Engineer: The target is a sporulation related domain protein from Thiomonas.

Target sequence: MAEPKALGHRRVRLARTCEQVGWYVQVGAFAEDVRFERLRSRLARDGFETCKAPQTPQNLRLLLVGAYPTRERADQARMRLEKLLGSASYLRHLPTSKHAP

Starting minibinder, 94 residues: LLRDFEREAAEFIREISPSERASLVRSGGKRLSSGDERRIKRLLRRYRRSGLSDDDLANVAGMQALQGLDENDPAAARALAAAFARIERSVINE

The two are predicted to dock like this:
């Protein structure tokens, strides 16, 4: 629900941050909340669980779908999302590993 | 159409020089060379004119920037994605 906000306006509803550990499909990267919300709401209506990635880089809103319990299930969703959206999407595991193997 | 734009955006990203990547990082995405900025604007205008929505242009550009440089230079990837967002907004406001 609402955090106390600065006086004078209502914000576009913020998507929940992705907090479950697991595999996700990154489907969007937007500088503008309206574009993020349009894709998020479309995907939610199609039955996908959506959330916003934590620690967004440089005002980019990263739209993720998940969590999935396995990489394989996330990849199945990725293929379906890529077909639906017509553009590439990418797997991510959260929490993000900063320690490359 | 969208996949064509995706491919061309990825090619542009691969052609950004290491020195320009460093400049992008130092400026937080505010400085792309005039030539590179003109190239990406031309690409955006072409595909916008061809019928791609502004949402699709913004999303694919941001996604490709993050993926194209992320492997070894995540700060440059983030700076480039920010630059693309700024430039795409400029094209829309023309």
């Amino acid at each position: 629900m609402a955090e106390p906000k600065a006086l004078g306006h209502r914000r576009v509803r913020l998507a929940r941050t992705c907090e479950q550990v697991g595999w996700y499909v990154q489907v969007g990267a937007f500088a503008e909340d309206v574009r993020f919300e349009r894709l998020r709401s479309r995907l939610a209506r199609d039955g996908f669980e959506t959330c916003k990635a934590p620690q967004t880089p440089q005002n980019l809103r990263l739209l993720l779908v998940g969590a999935y319990p396995t990489r394989e299930r996330a990849d199945q969703a990725r293929m379906r999302l890529e077909k639906l959206l017509g553009s590439a999407s990418y797997l991510r595991h959260l929490p993000t590993s900063k320690h490359a193997p | 159409l969208l996949r064509d734009f995706e491919r061309e955006a990825a090619e542009f990203i691969r052609e950004i020089s290491p020195s320009e990547r460093a400049s992008l990082v130092r400026s937080g995405g505010k400085r792309l060379s005039s030539g590179d900025e003109r190239r990406i604007k031309r690409l955006l205008r072409r595909y916008r004119r061809s019928g791609l929505s502004d949402d699709d242009l913004a999303n694919v550009a941001g996604m490709q920037a993050l993926q194209g440089l992320d492997e070894n230079d995540p700060a440059a990837a983030r700076a480039l994605a920010a630059a693309f967002a700024r430039i795409e907004r400029s094209v829309i406001n023309e």

Where is the site?

Analyst: It spans the target's strand residues Gln26 to Phe30 and Tyr90, helix residues including Arg35 and Arg38, and loops around Leu60 and Ser87. The binder meets it with helices 1, 4 and 5. All structures and binding effects here are computed, not measured. Replacements are always in the binder, and their contact partners are in the target.

Engineer: Taking the best design so far as the reference, what does p.Val60Ile + p.Leu66Ile + p.Ser90Glu do?

Analyst: In helix 4, Val60 grazes Ser87 and Leu66 rests on Leu60; Ser90 in helix 5 has no stable partner. The variant scores level with the reference and is not kept. Ile60 packs against Ser87 and Ile66 retains Leu60, but binder Leu2 and Ala58 lose packing on Ser87 and Arg35, perhaps cancelling any gain.

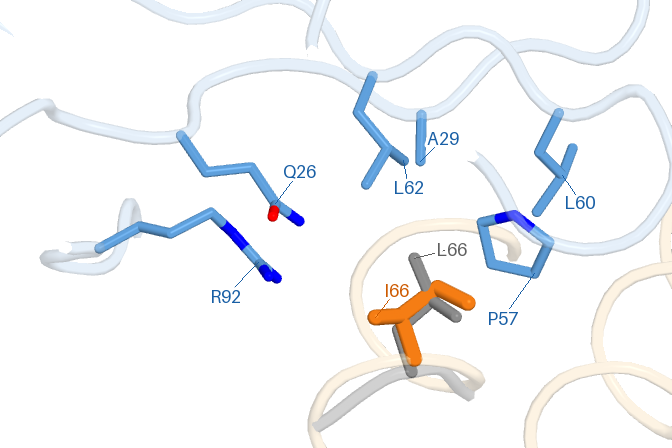
The replacement p.Leu66Ile, old side chain gray and new orange, with target Pro57, Leu60 and Leu62 in blue. Throughout, dashed lines are the polar contacts of just the one model drawn; some don't hold up in repeat predictions, and the text doesn't count them.

Engineer: And p.Leu52Val + p.Arg78Leu + p.Ile92Val?

Analyst: Loop residue Leu52 has no lasting contact. In helix 5, Arg78 lies against Pro57 and Gln58, and Ile92 brushes Arg35. This variant outperforms the reference in silico and takes its place. Leu78 keeps Pro57, while the valines behave like their predecessors. A nonpolar side chain may suit the proline ring, though no replacement is isolated.

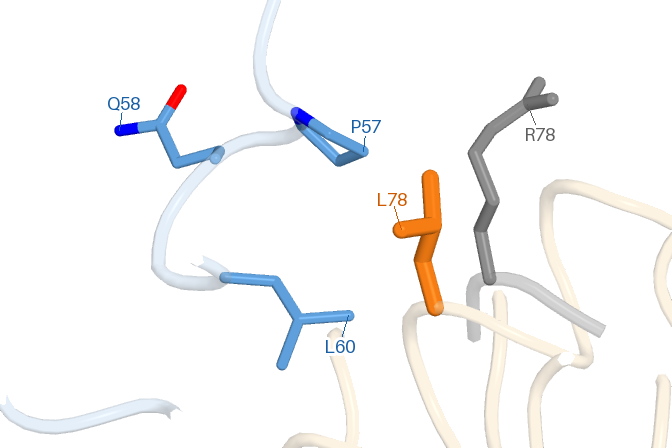
The replacement p.Arg78Leu beside target Pro57, Gln58 and Leu60.

Engineer: What about p.Glu20Arg + p.Glu71Pro + p.Ser90Glu?

Analyst: These positions, in helices 2, 4 and 5, make no steady contact. Predicted binding is essentially unchanged, so the reference stays. The new residues find no partners either, which probably explains it.

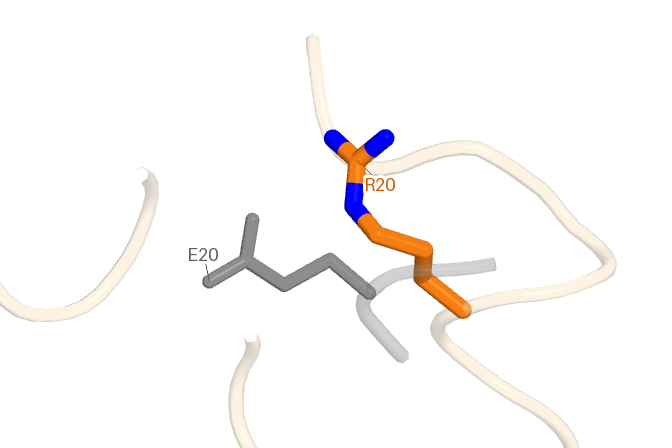
The replacement p.Glu20Arg, with no target residue near enough to draw.

Engineer: How does p.Arg3Lys + p.Gly62Ser + p.Glu88Leu fare?

Analyst: Arg3 in helix 1 skims Glu82, Gly86 and Ser87, Gly62 in helix 4 grazes Ala29, and Glu88 in helix 5 forms a salt bridge with Arg35. The combination is predicted to improve binding and becomes the reference. Ser62 packs against Ala29, Lys3 brushes Gly86, and Leu88 has no partner. Target Arg35 also loses its backbone hydrogen bond from binder Asp54 and packing from Ala58. Serine may fill a small gap, but cannot take sole credit.

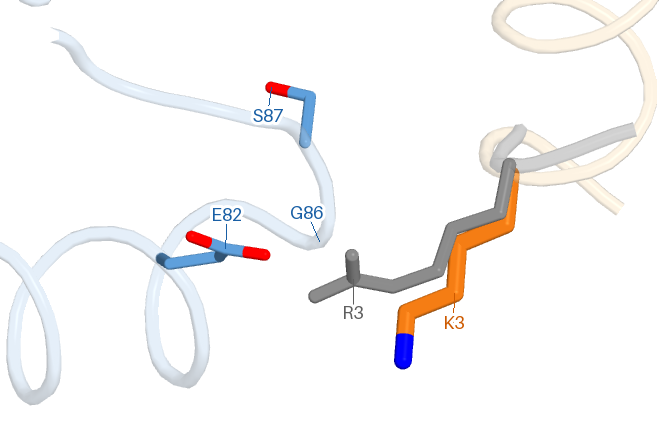
The replacement p.Arg3Lys near target Glu82, Gly86 and Ser87.

Engineer: What happens with p.Asp54His + p.Gln64Glu + p.Leu78Ile?

Analyst: In helix 4, Asp54 just reaches Arg35 and Gln64 hydrogen-bonds to Tyr90; Leu78 sits on Pro57. The variant scores far below the reference. It binds in a different modelled pose, with His54 still grazing Arg35, Ile78 on Gln55 and Pro57, and Glu64 unpartnered. Losing the tyrosine bond may contribute.

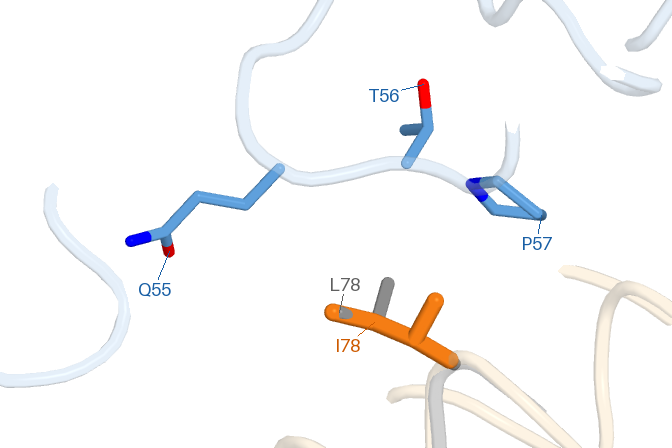
The replacement p.Leu78Ile by target Gln55, Thr56 and Pro57, with the reference overlaid on the variant's pose.

Engineer: And p.Glu6Pro + p.Asp55Asn + p.Ala81Leu?

Analyst: Glu6 in helix 1 lies against Ser87 and hydrogen-bonds to the Ala88 backbone. Asp55 in helix 4 forms salt bridges with Arg35 and Arg38, and Ala81 in helix 5 skims Leu60. This is predicted to impair binding severely. No reliable pose emerges; proline may distort the helix, and asparagine lacks the charge that pairs with the arginines.

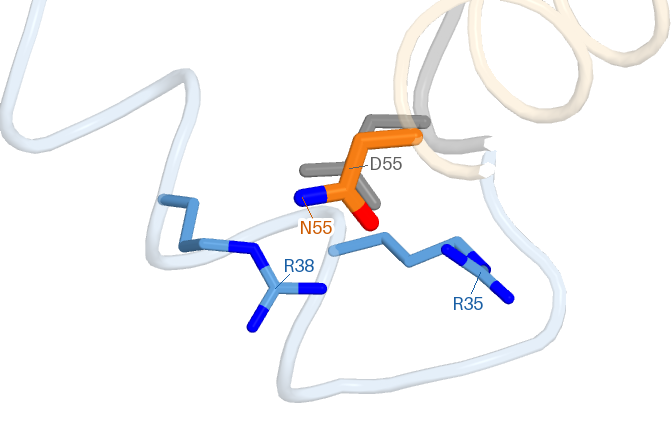
The replacement p.Asp55Asn, overlaid on the reference pose, with target Arg35 and Arg38.

Engineer: What of p.Leu2Glu + p.Glu6Gln + p.Ala81Lys?

Analyst: Leu2 in helix 1 joins Glu6 against the Ser87 loop, and Ala81 grazes Leu60. In silico, the variant underperforms badly. Its placement is uncertain, so contacts offer no explanation, though charging two nonpolar positions could be costly.

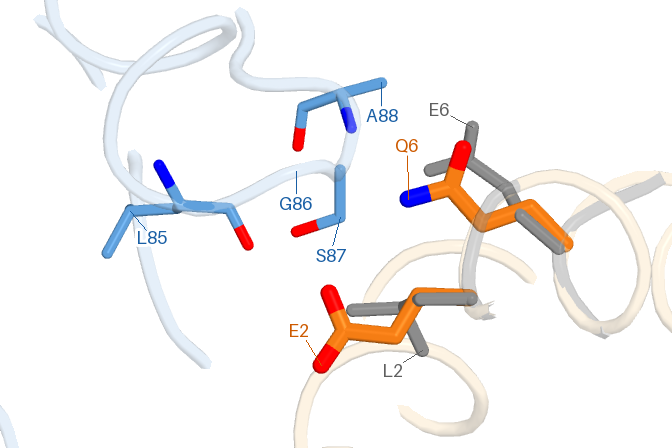
The replacements p.Leu2Glu + p.Glu6Gln, overlaid on the reference pose, with target Leu85 to Ala88.

Engineer: How about p.Val52Leu + p.Asp54Ile + p.Arg89Ser?

Analyst: Val52 has no partner, Asp54 brushes Arg35, and Arg89 in helix 5 forms a salt bridge with Glu32. This scores below the reference. Ile54 gains packing on Arg35, but the bridge disappears, and binder Gln64 and Leu66 lose their holds on Tyr90 and Leu60. Those losses plausibly outweigh the gain.

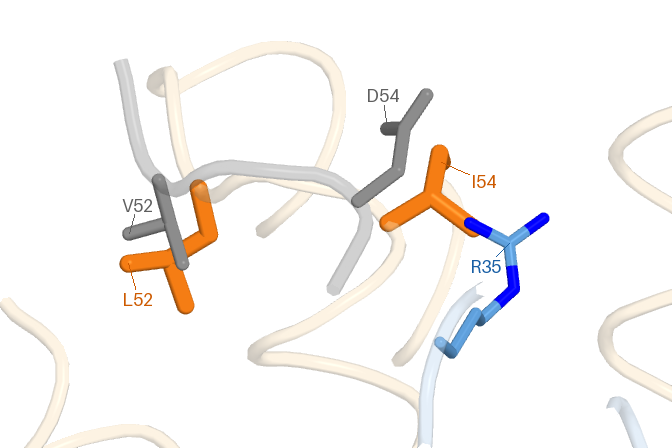
The replacements p.Val52Leu + p.Asp54Ile with target Arg35.

Engineer: And p.Asp55Asn + p.Ser62Gly + p.Met63Phe?

Analyst: Asp55 pairs with both arginines, Ser62 meets Ala29, and Met63 in helix 4 stretches across Gln26 to Ala29 and Tyr90. The variant scores far below the reference and has no dependable pose. A rigid ring may not fit where flexible methionine does, although the charge and the serine go too.

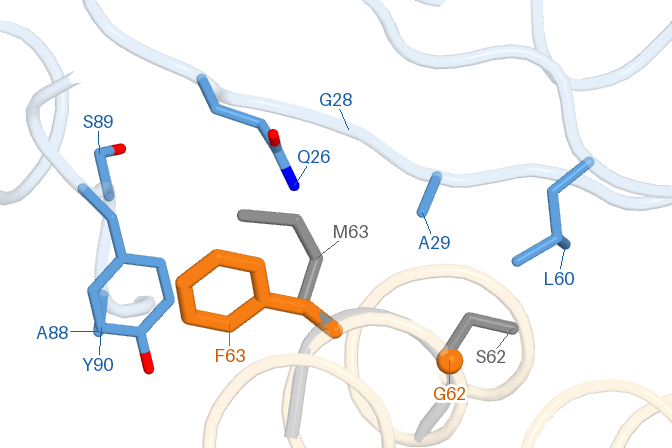
The replacements p.Ser62Gly + p.Met63Phe, overlaid on the reference pose, with target Gln26, Gly28, Ala29 and Tyr90.

Engineer: What does p.Lys3Glu + p.Asp55Ser + p.Ala81Gly do?

Analyst: Lys3 and Ala81 lightly touch Gly86 and Leu60, respectively, while Asp55 bridges the arginines. The set is predicted to impair binding greatly. The pose is unresolved, but losing the negative charge at 55 is again a suspect, and glycine may loosen helix 5.

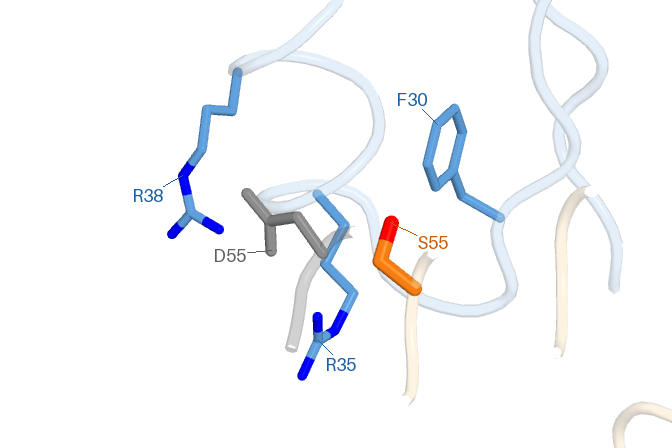
The replacement p.Asp55Ser with target Phe30, Arg35 and Arg38.

Engineer: What about p.Asp54Asn + p.Met63Phe + p.Gln67Leu?

Analyst: Asp54 grazes Arg35, Met63 covers the target strand, and Gln67 in helix 4 leans on Tyr90. This heavily underperforms in silico. In an altered pose, Phe63 lies on Tyr90 and Arg92, while Asn54 and Leu67 lack partners. The ring seems unable to take over methionine's strand packing.

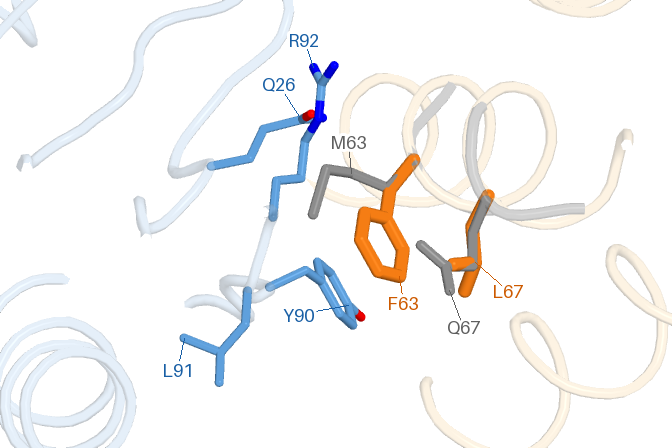
The replacements p.Met63Phe + p.Gln67Leu by target Gln26, Tyr90 and Arg92, with the reference overlaid on the variant's pose.

Engineer: And p.Glu6Ala + p.Asp54Arg + p.Met63Phe?

Analyst: Glu6 holds the Ala88 backbone, Asp54 skims Arg35, and Met63 spans the strand. The variant scores well below the reference, with no trustworthy placement. Alanine's side chain cannot hydrogen-bond, Arg54 may repel target Arg35, and phenylalanine may crowd the strand.

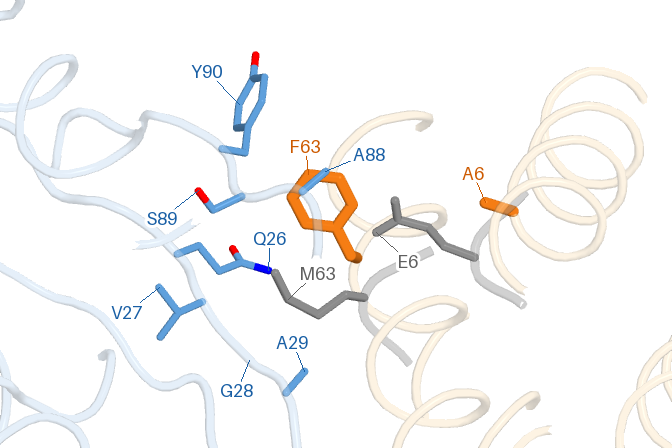
The replacements p.Glu6Ala + p.Met63Phe with target Gln26 to Ala29 and Ala88 to Tyr90.

Engineer: How does p.Glu6Arg + p.Val60Phe + p.Arg89Asn compare?

Analyst: Glu6 bonds to Ala88, Val60 brushes Ser87, and Arg89 pairs with Glu32. It is predicted to impair binding sharply. Arg6 bridges to Glu82, Phe60 covers Gly86 and Ser87, and binder Ser62 bonds to the Ala29 backbone. However, Asn89 only grazes Glu32, and binder Met63, Gln64 and Leu66 lose their interactions with Ala29, Tyr90 and Leu60. The new contacts apparently cannot compensate.

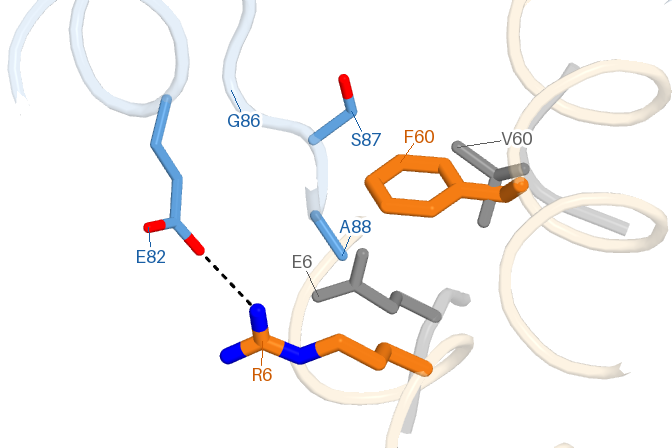
The replacements p.Glu6Arg + p.Val60Phe with target Glu82 and Gly86 to Ala88.

Engineer: And p.Glu6Arg + p.Leu66Phe + p.Ala81Gln?

Analyst: Glu6 engages Ser87 and Ala88, while Leu66 and, faintly, Ala81 meet Leu60. This underperforms by a wide margin in silico. The pose shifts: Arg6 bonds to the Leu85 backbone, Phe66 moves onto Tyr90, Gln81 bonds to Gln26 and Tyr90, and binder Asp70 reaches Tyr90 and Arg92. Binder Asn59 and Met63 lose some strand packing, which may matter more.

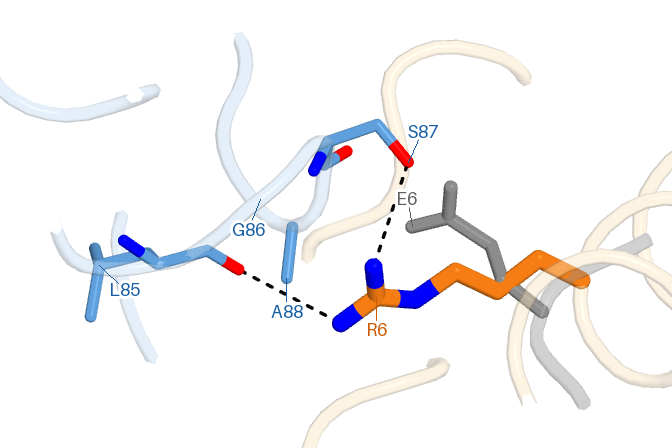
The replacement p.Glu6Arg beside target Leu85 to Ala88.

Engineer: What happens with p.Leu2Gln + p.Lys3Arg + p.Val60Glu?

Analyst: Leu2 rests on Ser87, with Lys3 and Val60 skimming the same loop. The variant scores far below the reference. Gln2 and Glu60 only graze the loop, Arg3 has no partner, and binder Glu6 and Asp55 lose packing on Ser87 and Arg35. Polar residues may suit positions 2 and 60 poorly.

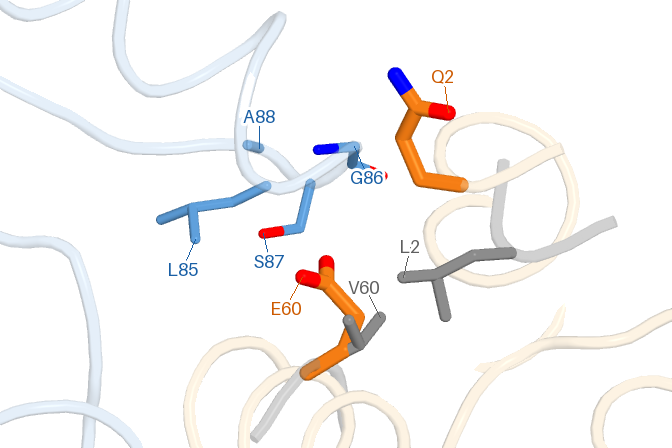
The replacements p.Leu2Gln + p.Val60Glu beside target Leu85 to Ala88.

Engineer: What about p.Glu6Ala + p.Arg26Lys + p.Met63Asn?

Analyst: Glu6 holds the loop, Met63 covers the strand and Tyr90, and Arg26 in helix 2 has no partner. This is predicted to impair binding strongly. Ala6 and Lys26 make no stable contact, and Asn63 bonds to the Ala88 backbone. Binder Asn59 loses packing on Gly28, and Gln64 its bond to Tyr90. Asparagine is probably too short and polar to replace methionine, though losing Glu6 may also count.

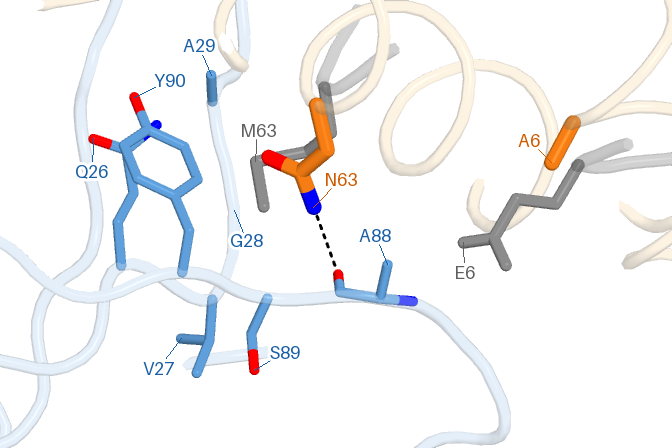
The replacements p.Glu6Ala + p.Met63Asn with target Gln26 to Ala29 and Ala88 to Tyr90.

Engineer: Which design is best overall?

Analyst: The one carrying p.Leu52Val + p.Arg78Leu + p.Ile92Val and p.Arg3Lys + p.Gly62Ser + p.Glu88Leu. It scores far above the start, with a confidently predicted interface.

Its sequence: LLKDFEREAAEFIREISPSERASLVRSGGKRLSSGDERRIKRLLRRYRRSGVSDDDLANVASMQALQGLDENDPAAALALAAAFARILRSVVNE

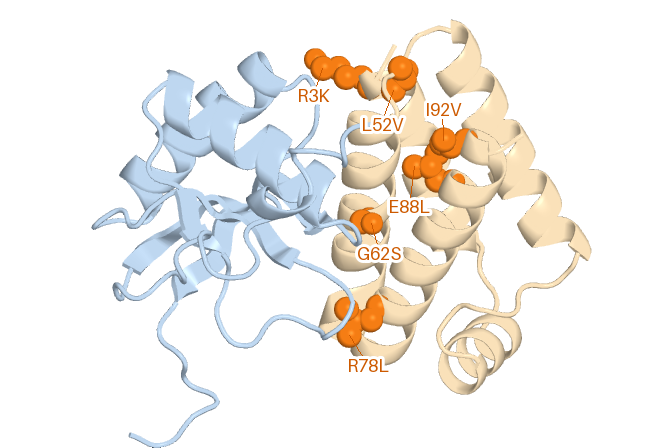
The final complex, target pale blue and binder pale orange, with side chains that differ from the start as orange spheres.

Engineer: What does this target want from a binder?

Analyst: The predictions favor helix 4 fitting closely against the target strand, with Asn59 hydrogen-bonding to the Val27 and Ala29 backbone, small Ser62 on Ala29, and flexible, nonpolar Met63 across it. Around these, binder Gln64 and Gln67 offer neutral amides to Tyr90, and Leu66 and Leu78 offer nonpolar surfaces to Leu60 and Pro57. Acidic Asp55 complements target Arg35 and Arg38, basic Arg89 complements Glu32, and binder Leu2 and Glu6 hold the Ser87 loop through packing and a hydrogen bond.

They disfavor an aromatic or short polar residue at binder position 63, neutralizing Asp55, replacing Glu6, making Leu2 polar, and trading central packing for peripheral contacts. Since replacements always come in groups, each of these preferences remains an inference.